User: The target is 7,8-dihydro-8-oxoguanine triphosphatase.

Target sequence: MAKKTIKCPKCGYEIEIYKNPVPTVDLIIETPEGIVLIERKNPPYGWALPGGFVDYGETLEEAAVREAKEETGLDVELVRQFHAYSDPKRDPRQHTITVVFIAKAHGKPKAADDAKNAQVFKKEEIPFDILAFDHAQILKDYFEGRY

Starting minibinder: GVTKEEVISLIENRDAEKLEEVNEKYKRQFNQKFLTEIVDYFEENYGDEAEEYLDFFFDAVDKKYDR

Co-folded model of the target and the binder:
């Protein structure tokens, strides 16, 4: 198990801590008009599935519903867990694992604090070449019916 | 625009202000491909120390993502 050493700020004593992958969730939010994507405010810039980190004390499902509301303003109904993606390099910032949900919502998304924009895309409109993280592969798998 | 080598130098010199400036000025460059190239450089050349450089870098450019 990988470890990192930190110093106590008061006494300078070195302490070992574990380096753990960080759990996240992402949502494929289905609407009658298409799926919802958000435009990122921070690097990596581009479009992405709505999602985020799982807060301490949350289930994956609680995080998914919360992130959908925060980033898109939509109240979603979770349909199922689609698939987990865990390539150590999928997020250039840190080692993340994401659990992707399929969800349904109605209404128009509204961008929130963490998103620059939120829009509904038909399959043909999705800008695959500028999706962040591994989200192009996720949507490819989804549209191909892979999981 | 800004080059990969220029950004690497800014990270090596711990120049947070200039990193923030180039990130704001050249946002479209700081996409997945460019960032992955920066990460790969530090992992290949700094070994165990790469994490400290990369933590510094991402803190500087992703200041709204409080980590």

Expert: All structures and binding effects here are computed estimates that experiments would have to confirm.

User: Which way does binding move on mutating binder phenylalanine 58 to histidine? Phe58 rests against target Pro92 and Arg93.

Expert: Predicted binding improves, and this mutant becomes the parent. His58 stays against Arg93 and hydrogen bonds to the Pro92 backbone. That bond may help, but contacts also shift elsewhere: binder Lys63 gains a backbone hydrogen bond to target Asn42, while binder Tyr65 leaves target Phe53 and Arg93.

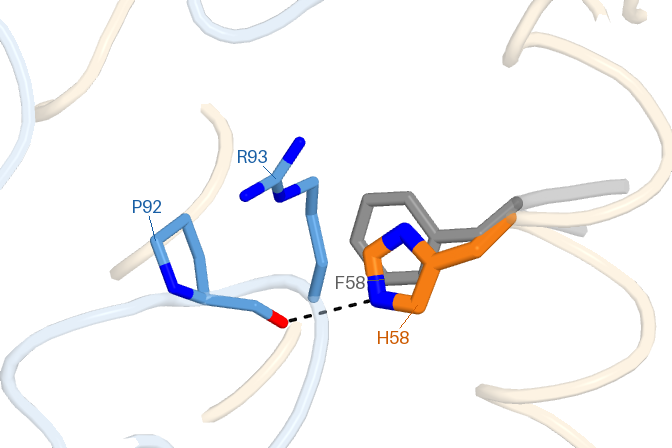
Phenylalanine 58 to histidine, with the old side chain gray, the new one orange, and target Pro92 and Arg93 blue. Only one of the repeated predictions is pictured each time, with dashes for its possible hydrogen bonds; the description keeps to bonds found in a majority of the models.

User: Does mutating lysine 27 to histidine and arginine 67 to tyrosine weaken the interaction? Lys27 touches target Tyr45, and Arg67 forms a salt bridge with target Asp26, near the like charges of Arg90 and Arg93.

Expert: No, the modelled interaction is essentially unaffected, so the parent stays. His27 still touches Tyr45. Tyr67 hydrogen bonds to Asp26 and adds contact with target Thr24 and Phe53, perhaps offsetting the lost salt bridge.

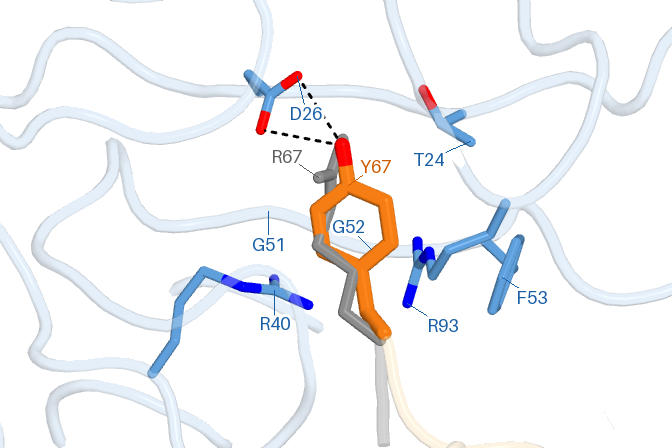
Arginine 67 to tyrosine, with target Thr24, Asp26 and Phe53.

User: Would glutamate 51 to glutamine plus histidine 58 to tyrosine compromise the binder's hold? Glu51 pairs with target Lys19, and His58 meets target Pro92 and Arg93.

Expert: Unlikely; the hold is predicted to tighten, and both mutations carry forward. Gln51 trades the salt bridge for a hydrogen bond to the Arg93 backbone. Tyr58 keeps the Pro92 bond and also lies against that proline. Together they may seat the binder's fourth helix better on this target loop.

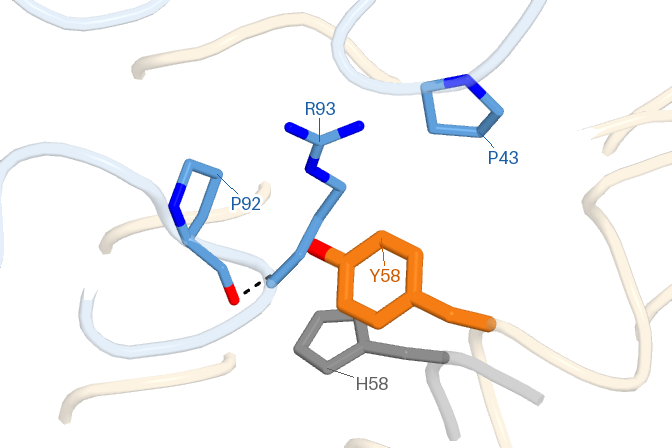
Histidine 58 to tyrosine, with target Pro43, Pro92 and Arg93.

User: Is binding better or worse with tyrosine 58 to phenylalanine and arginine 67 to tyrosine? In this parent, Tyr58 bonds to target Pro92 and Arg67 touches target Phe53.

Expert: Neither; computed binding looks about equal, and the parent is kept. Phe58 loses the hydrogen bond but retains the packing, while Tyr67 bonds to target Asp26 and covers its surroundings. Binder Gln51 loses its bond to target Arg93, so gains and losses may cancel.

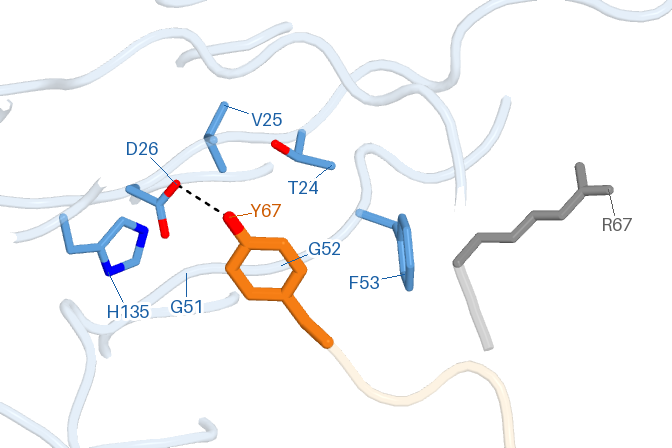
Arginine 67 to tyrosine near target Asp26 and Phe53, with the old binder laid onto the new pose.

User: How do asparagine 23 to tyrosine and asparagine 31 to alanine alter recognition? Asn23 hydrogen bonds to target Tyr45, while Asn31 only grazes target Pro44 and Tyr45.

Expert: Predicted recognition worsens sharply. Tyr23 turns to target Pro43 and the Lys41 backbone, and binder Phe30 stops packing against Tyr45. The bulky ring plausibly disrupts the fit around Tyr45, though Ala31 could also unsettle its own loop.

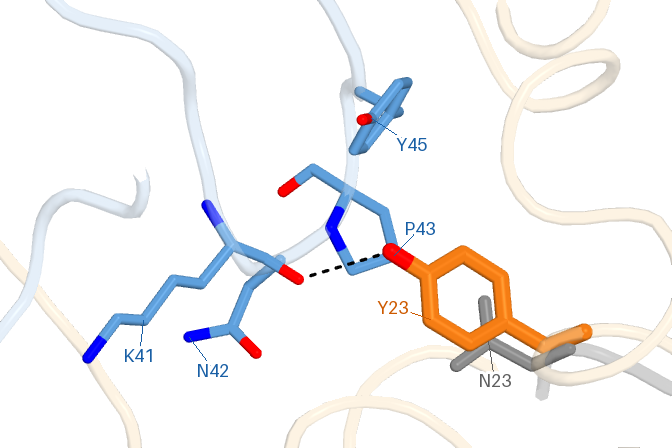
Asparagine 23 to tyrosine, with target Lys41, Pro43 and Tyr45.

User: Which way does binding go with tyrosine 65 to phenylalanine and arginine 67 to tyrosine? Tyr65 has no consistent partner, and Arg67 touches target Phe53.

Expert: Binding deteriorates in the prediction. Phe65 reaches target Gln94 and Tyr67 again bonds to target Asp26, while binder Lys63 loses its backbone bond to target Asn42. The added contacts do not explain the decline.

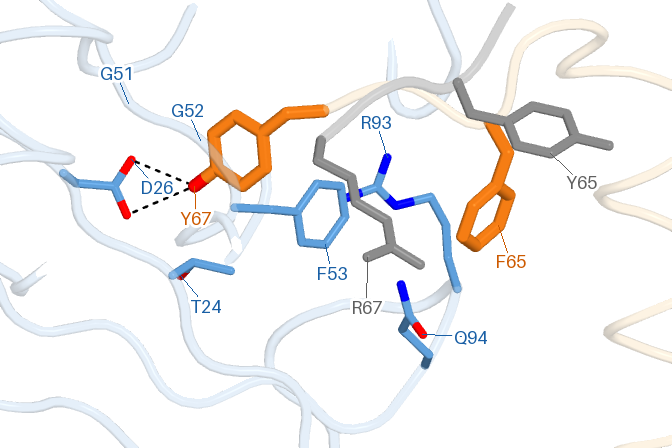
Tyrosine 65 to phenylalanine and arginine 67 to tyrosine near target Asp26, Phe53 and Gln94, with the old binder laid onto the new pose.

User: Does glutamine 51 to glutamate weaken the interaction? Gln51 hydrogen bonds to the backbone of target Arg93.

Expert: Yes, it is expected to weaken it. Glu51 returns to its salt bridge with target Lys19, and binder Gln32 loses a bond to the backbone of target Arg90. This single reversal isolates a benefit of glutamine, probably because an amide can donate a hydrogen bond to backbone and a carboxylate cannot.

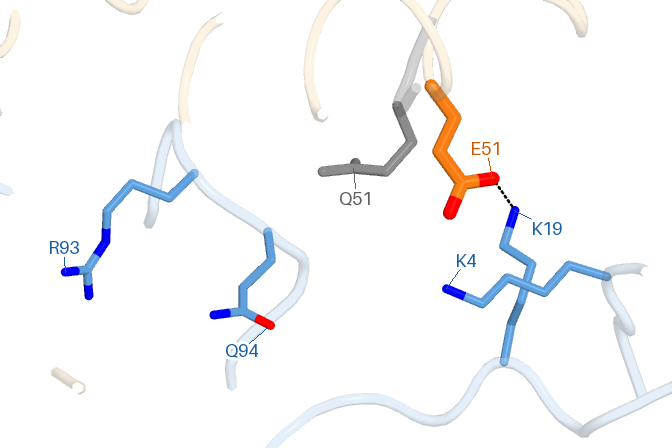
Glutamine 51 to glutamate, with target Lys19 and Arg93.

User: Would lysine 27 to histidine alone compromise the hold? Lys27 lies against target Tyr45.

Expert: Unlikely; the predicted hold stays about the same, and so the parent stands. His27 keeps the Tyr45 contact, suggesting that its ring can replace lysine's carbon chain there.

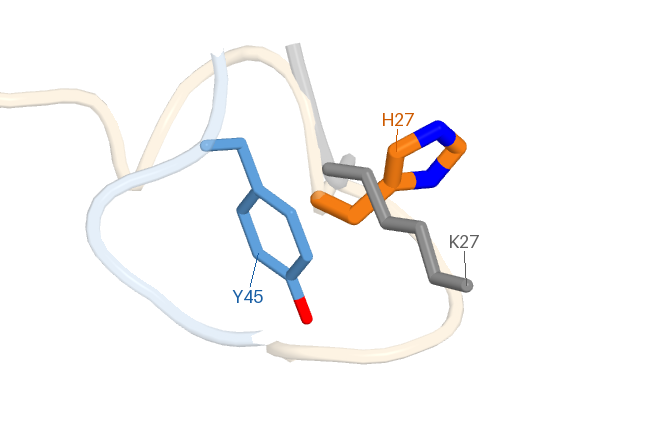
Lysine 27 to histidine, with target Tyr45.

User: Tell me whether leucine 35 to methionine with aspartate 62 to histidine binds better or worse. Leu35 nestles among target Pro43, Pro44 and Pro92, and Asp62 touches target Asn42.

Expert: Worse, by prediction. Both new residues keep the same partners, so the contacts offer no clear cause. Flexible methionine may cost more to hold still, or histidine may fit less well.

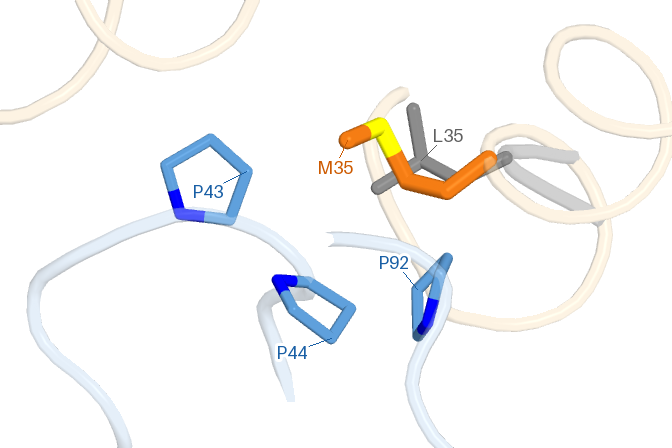
Leucine 35 to methionine, with target Pro43, Pro44 and Pro92.

User: How does recognition respond to lysine 27 to arginine and aspartate 55 to arginine? Lys27 contacts target Tyr45, and Asp55 just brushes target Arg93.

Expert: Modelled recognition worsens. Arg27 keeps Tyr45 and bonds to the backbone of target Lys41, but sits near target Lys116. Arg55 approaches target Lys4, and binder Gln51 loses its Arg93 bond. Repulsion between positive charges is a likely cause, at either site or both.

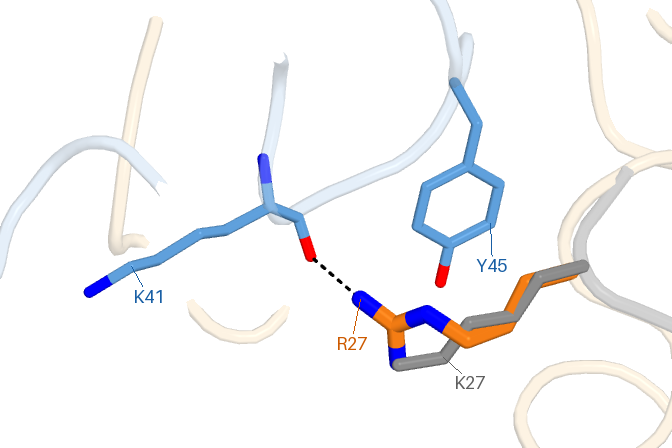
Lysine 27 to arginine, with target Lys41 and Tyr45.

User: In which direction does leucine 35 to valine shift binding? Leu35 reaches from the binder's third helix to target Pro43, Pro44 and Pro92.

Expert: Predicted binding deteriorates greatly. Val35 no longer reaches Pro43, and binder Gln32, Gln51 and Tyr58 lose contacts with target Arg90, Arg93 and Pro92, respectively. Leucine seems to bridge two target loops in a way that shorter, beta-branched valine cannot.

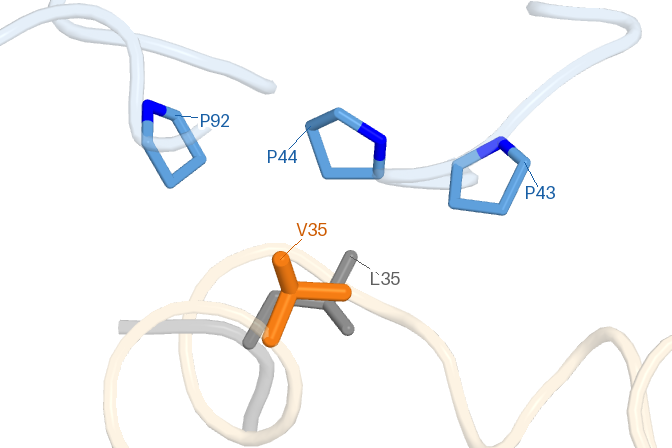
Leucine 35 to valine, with target Pro43, Pro44 and Pro92.

User: Does tyrosine 58 to phenylalanine with aspartate 62 to serine weaken the interaction? Tyr58 bonds to target Pro92 and leans on it and Arg93, while Asp62 touches target Asn42.

Expert: No, the computed interaction tightens, making this the new parent. Phe58 keeps the packing without the hydrogen bond, and Ser62 still meets Asn42. A small neutral residue may suit that spot, but neither mutation is tested alone.

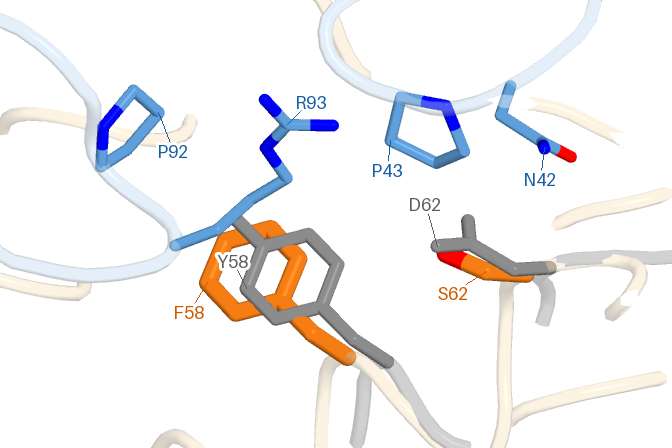
Tyrosine 58 to phenylalanine and aspartate 62 to serine, with target Asn42, Pro92 and Arg93.

User: Would lysine 27 to tryptophan and glutamine 32 to leucine compromise the hold? Lys27 touches target Tyr45. Gln32 contacts target Pro92, Ala132 and Phe133, bonding to the Phe133 backbone.

Expert: Yes, the hold is predicted to suffer. Trp27 stays on Tyr45, while Leu32 keeps Pro92 and Phe133 but loses Ala132 and the hydrogen bond. Losing that polar anchor may be responsible, although tryptophan's bulk could contribute.

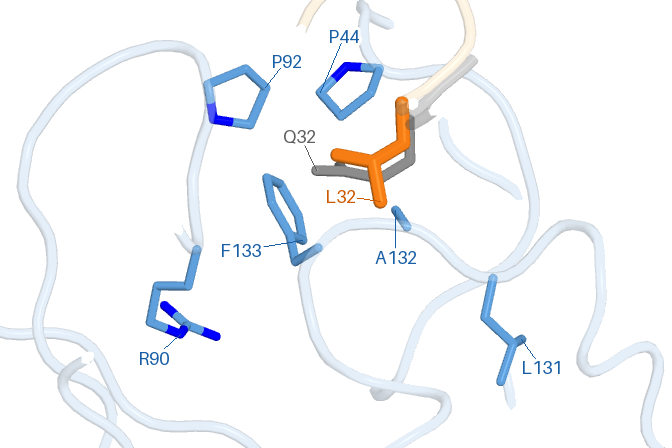
Glutamine 32 to leucine, with target Pro92, Ala132 and Phe133.

User: Is the binder better or worse with glutamine 51 to tyrosine and serine 62 to aspartate? Gln51 bonds to the backbone of target Arg93, and Ser62 touches target Asn42.

Expert: Predicted binding is worse. Tyr51 gives up the backbone bond and rests on target Lys4, and binder Lys63 loses its bond to Asn42. Binder Asp62 and Asp55 gain salt bridges with Arg93 and Lys4, respectively, which apparently fail to compensate.

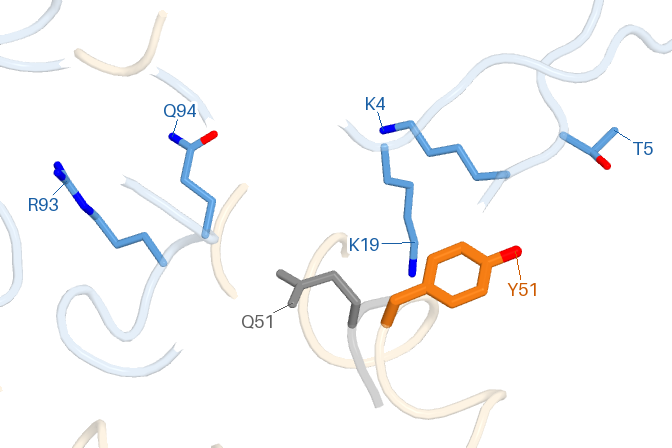
Glutamine 51 to tyrosine, with target Lys4, Lys19 and Arg93.

User: How does arginine 67 to tyrosine alone alter recognition? Here Arg67 touches target Phe53 and makes backbone hydrogen bonds to target Arg40 and Arg93.

Expert: Computed recognition is essentially unchanged, and the parent remains. Tyr67 adds a bond to target Asp26 and spreads over target Thr24, Gly51, Gly52 and Phe133. However, binder Gln51 and Val61 let go of target Arg93 and Pro43, so the tail may gain at the fourth helix's expense.

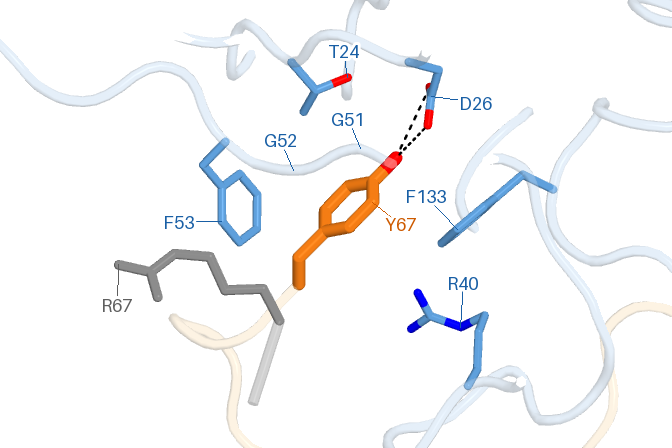
Arginine 67 to tyrosine, with target Asp26, Phe53 and Phe133.

User: Does tyrosine 65 to phenylalanine move binding up or down? Tyr65 makes no lasting contact with the target.

Expert: No shift is predicted, so the parent is retained. Phe65 also lacks a stable partner, suggesting that the hydroxyl matters little here.

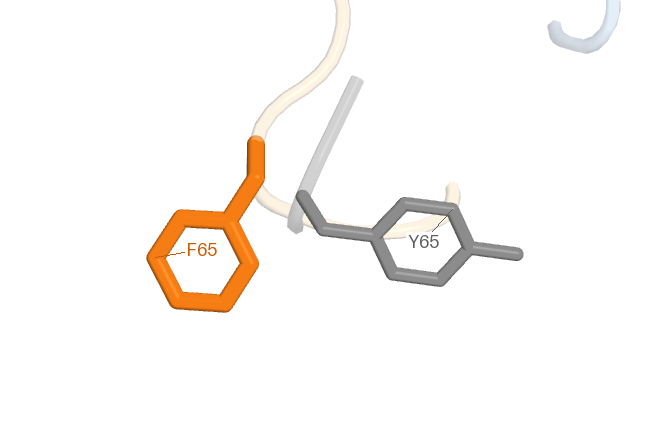
Tyrosine 65 to phenylalanine, with no target residue close enough to draw.

User: Do phenylalanine 30 to leucine and phenylalanine 58 to glutamate weaken the interaction? Phe30 lies against target Tyr45, their backbones hydrogen bonded, and Phe58 rests on target Pro92 and Arg93.

Expert: Yes, the predicted interaction weakens drastically. The mutant cannot be placed reliably on the target, so its contacts are unknown. Removing a ring from each of two contact patches probably undermines the fit, but their shares cannot be separated.

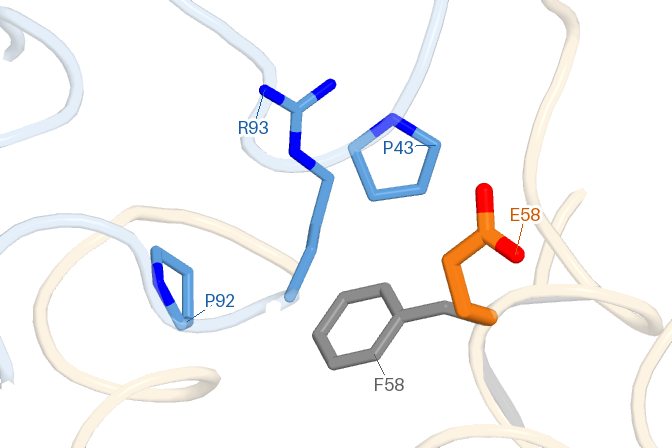
Phenylalanine 58 to glutamate near target Pro43, Pro92 and Arg93, with the mutant laid onto the parent's pose.

User: Which design comes out best overall?

Expert: The best is the current parent: GVTKEEVISLIENRDAEKLEEVNEKYKRQFNQKFLTEIVDYFEENYGDEAQEYLDFFFDAVSKKYDR

It differs from the start by glutamate 51 to glutamine and aspartate 62 to serine, with position 58 back at phenylalanine. It is predicted to bind far better than the starting design, with a confidently modelled interface.

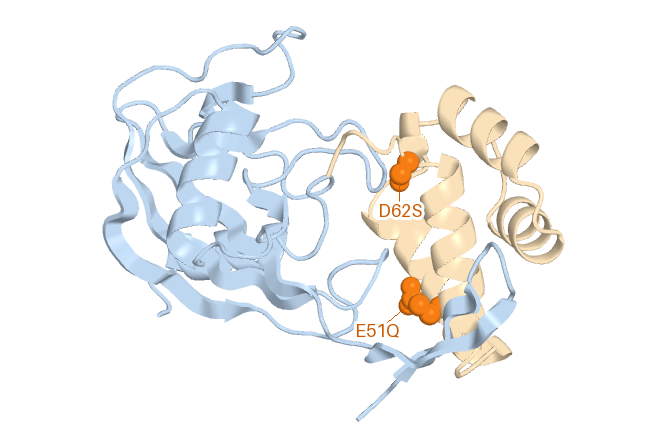
The final complex, with the target pale blue, the binder pale orange, and the changed side chains, Gln51 and Ser62, as orange spheres.

User: What does this target want from a binder?

Expert: The predictions favor a grip on two target loops, Asn42 to Tyr45 and Lys89 to Arg93. Binder Leu35 spans their prolines, and an aromatic ring at binder position 58 lies against Arg93, with no consistent need for a hydrogen bond. Binder Asn23, Lys27 and Phe30 surround target Tyr45, with histidine tolerated at 27.

Around that core, they favor neutral polar side chains: binder Gln32 and Gln51 bonding to target backbone, and probably a small serine at 62. Extra salt bridges are no guarantee of improvement, and the added contacts of tyrosine at 67 bring no predicted gain.

They argue most directly against valine at binder position 35 and glutamate at 51. Paired mutations also suggest avoiding bulk at 23, leucine at 32, arginines near the target's lysines, and the joint loss of the rings at 30 and 58.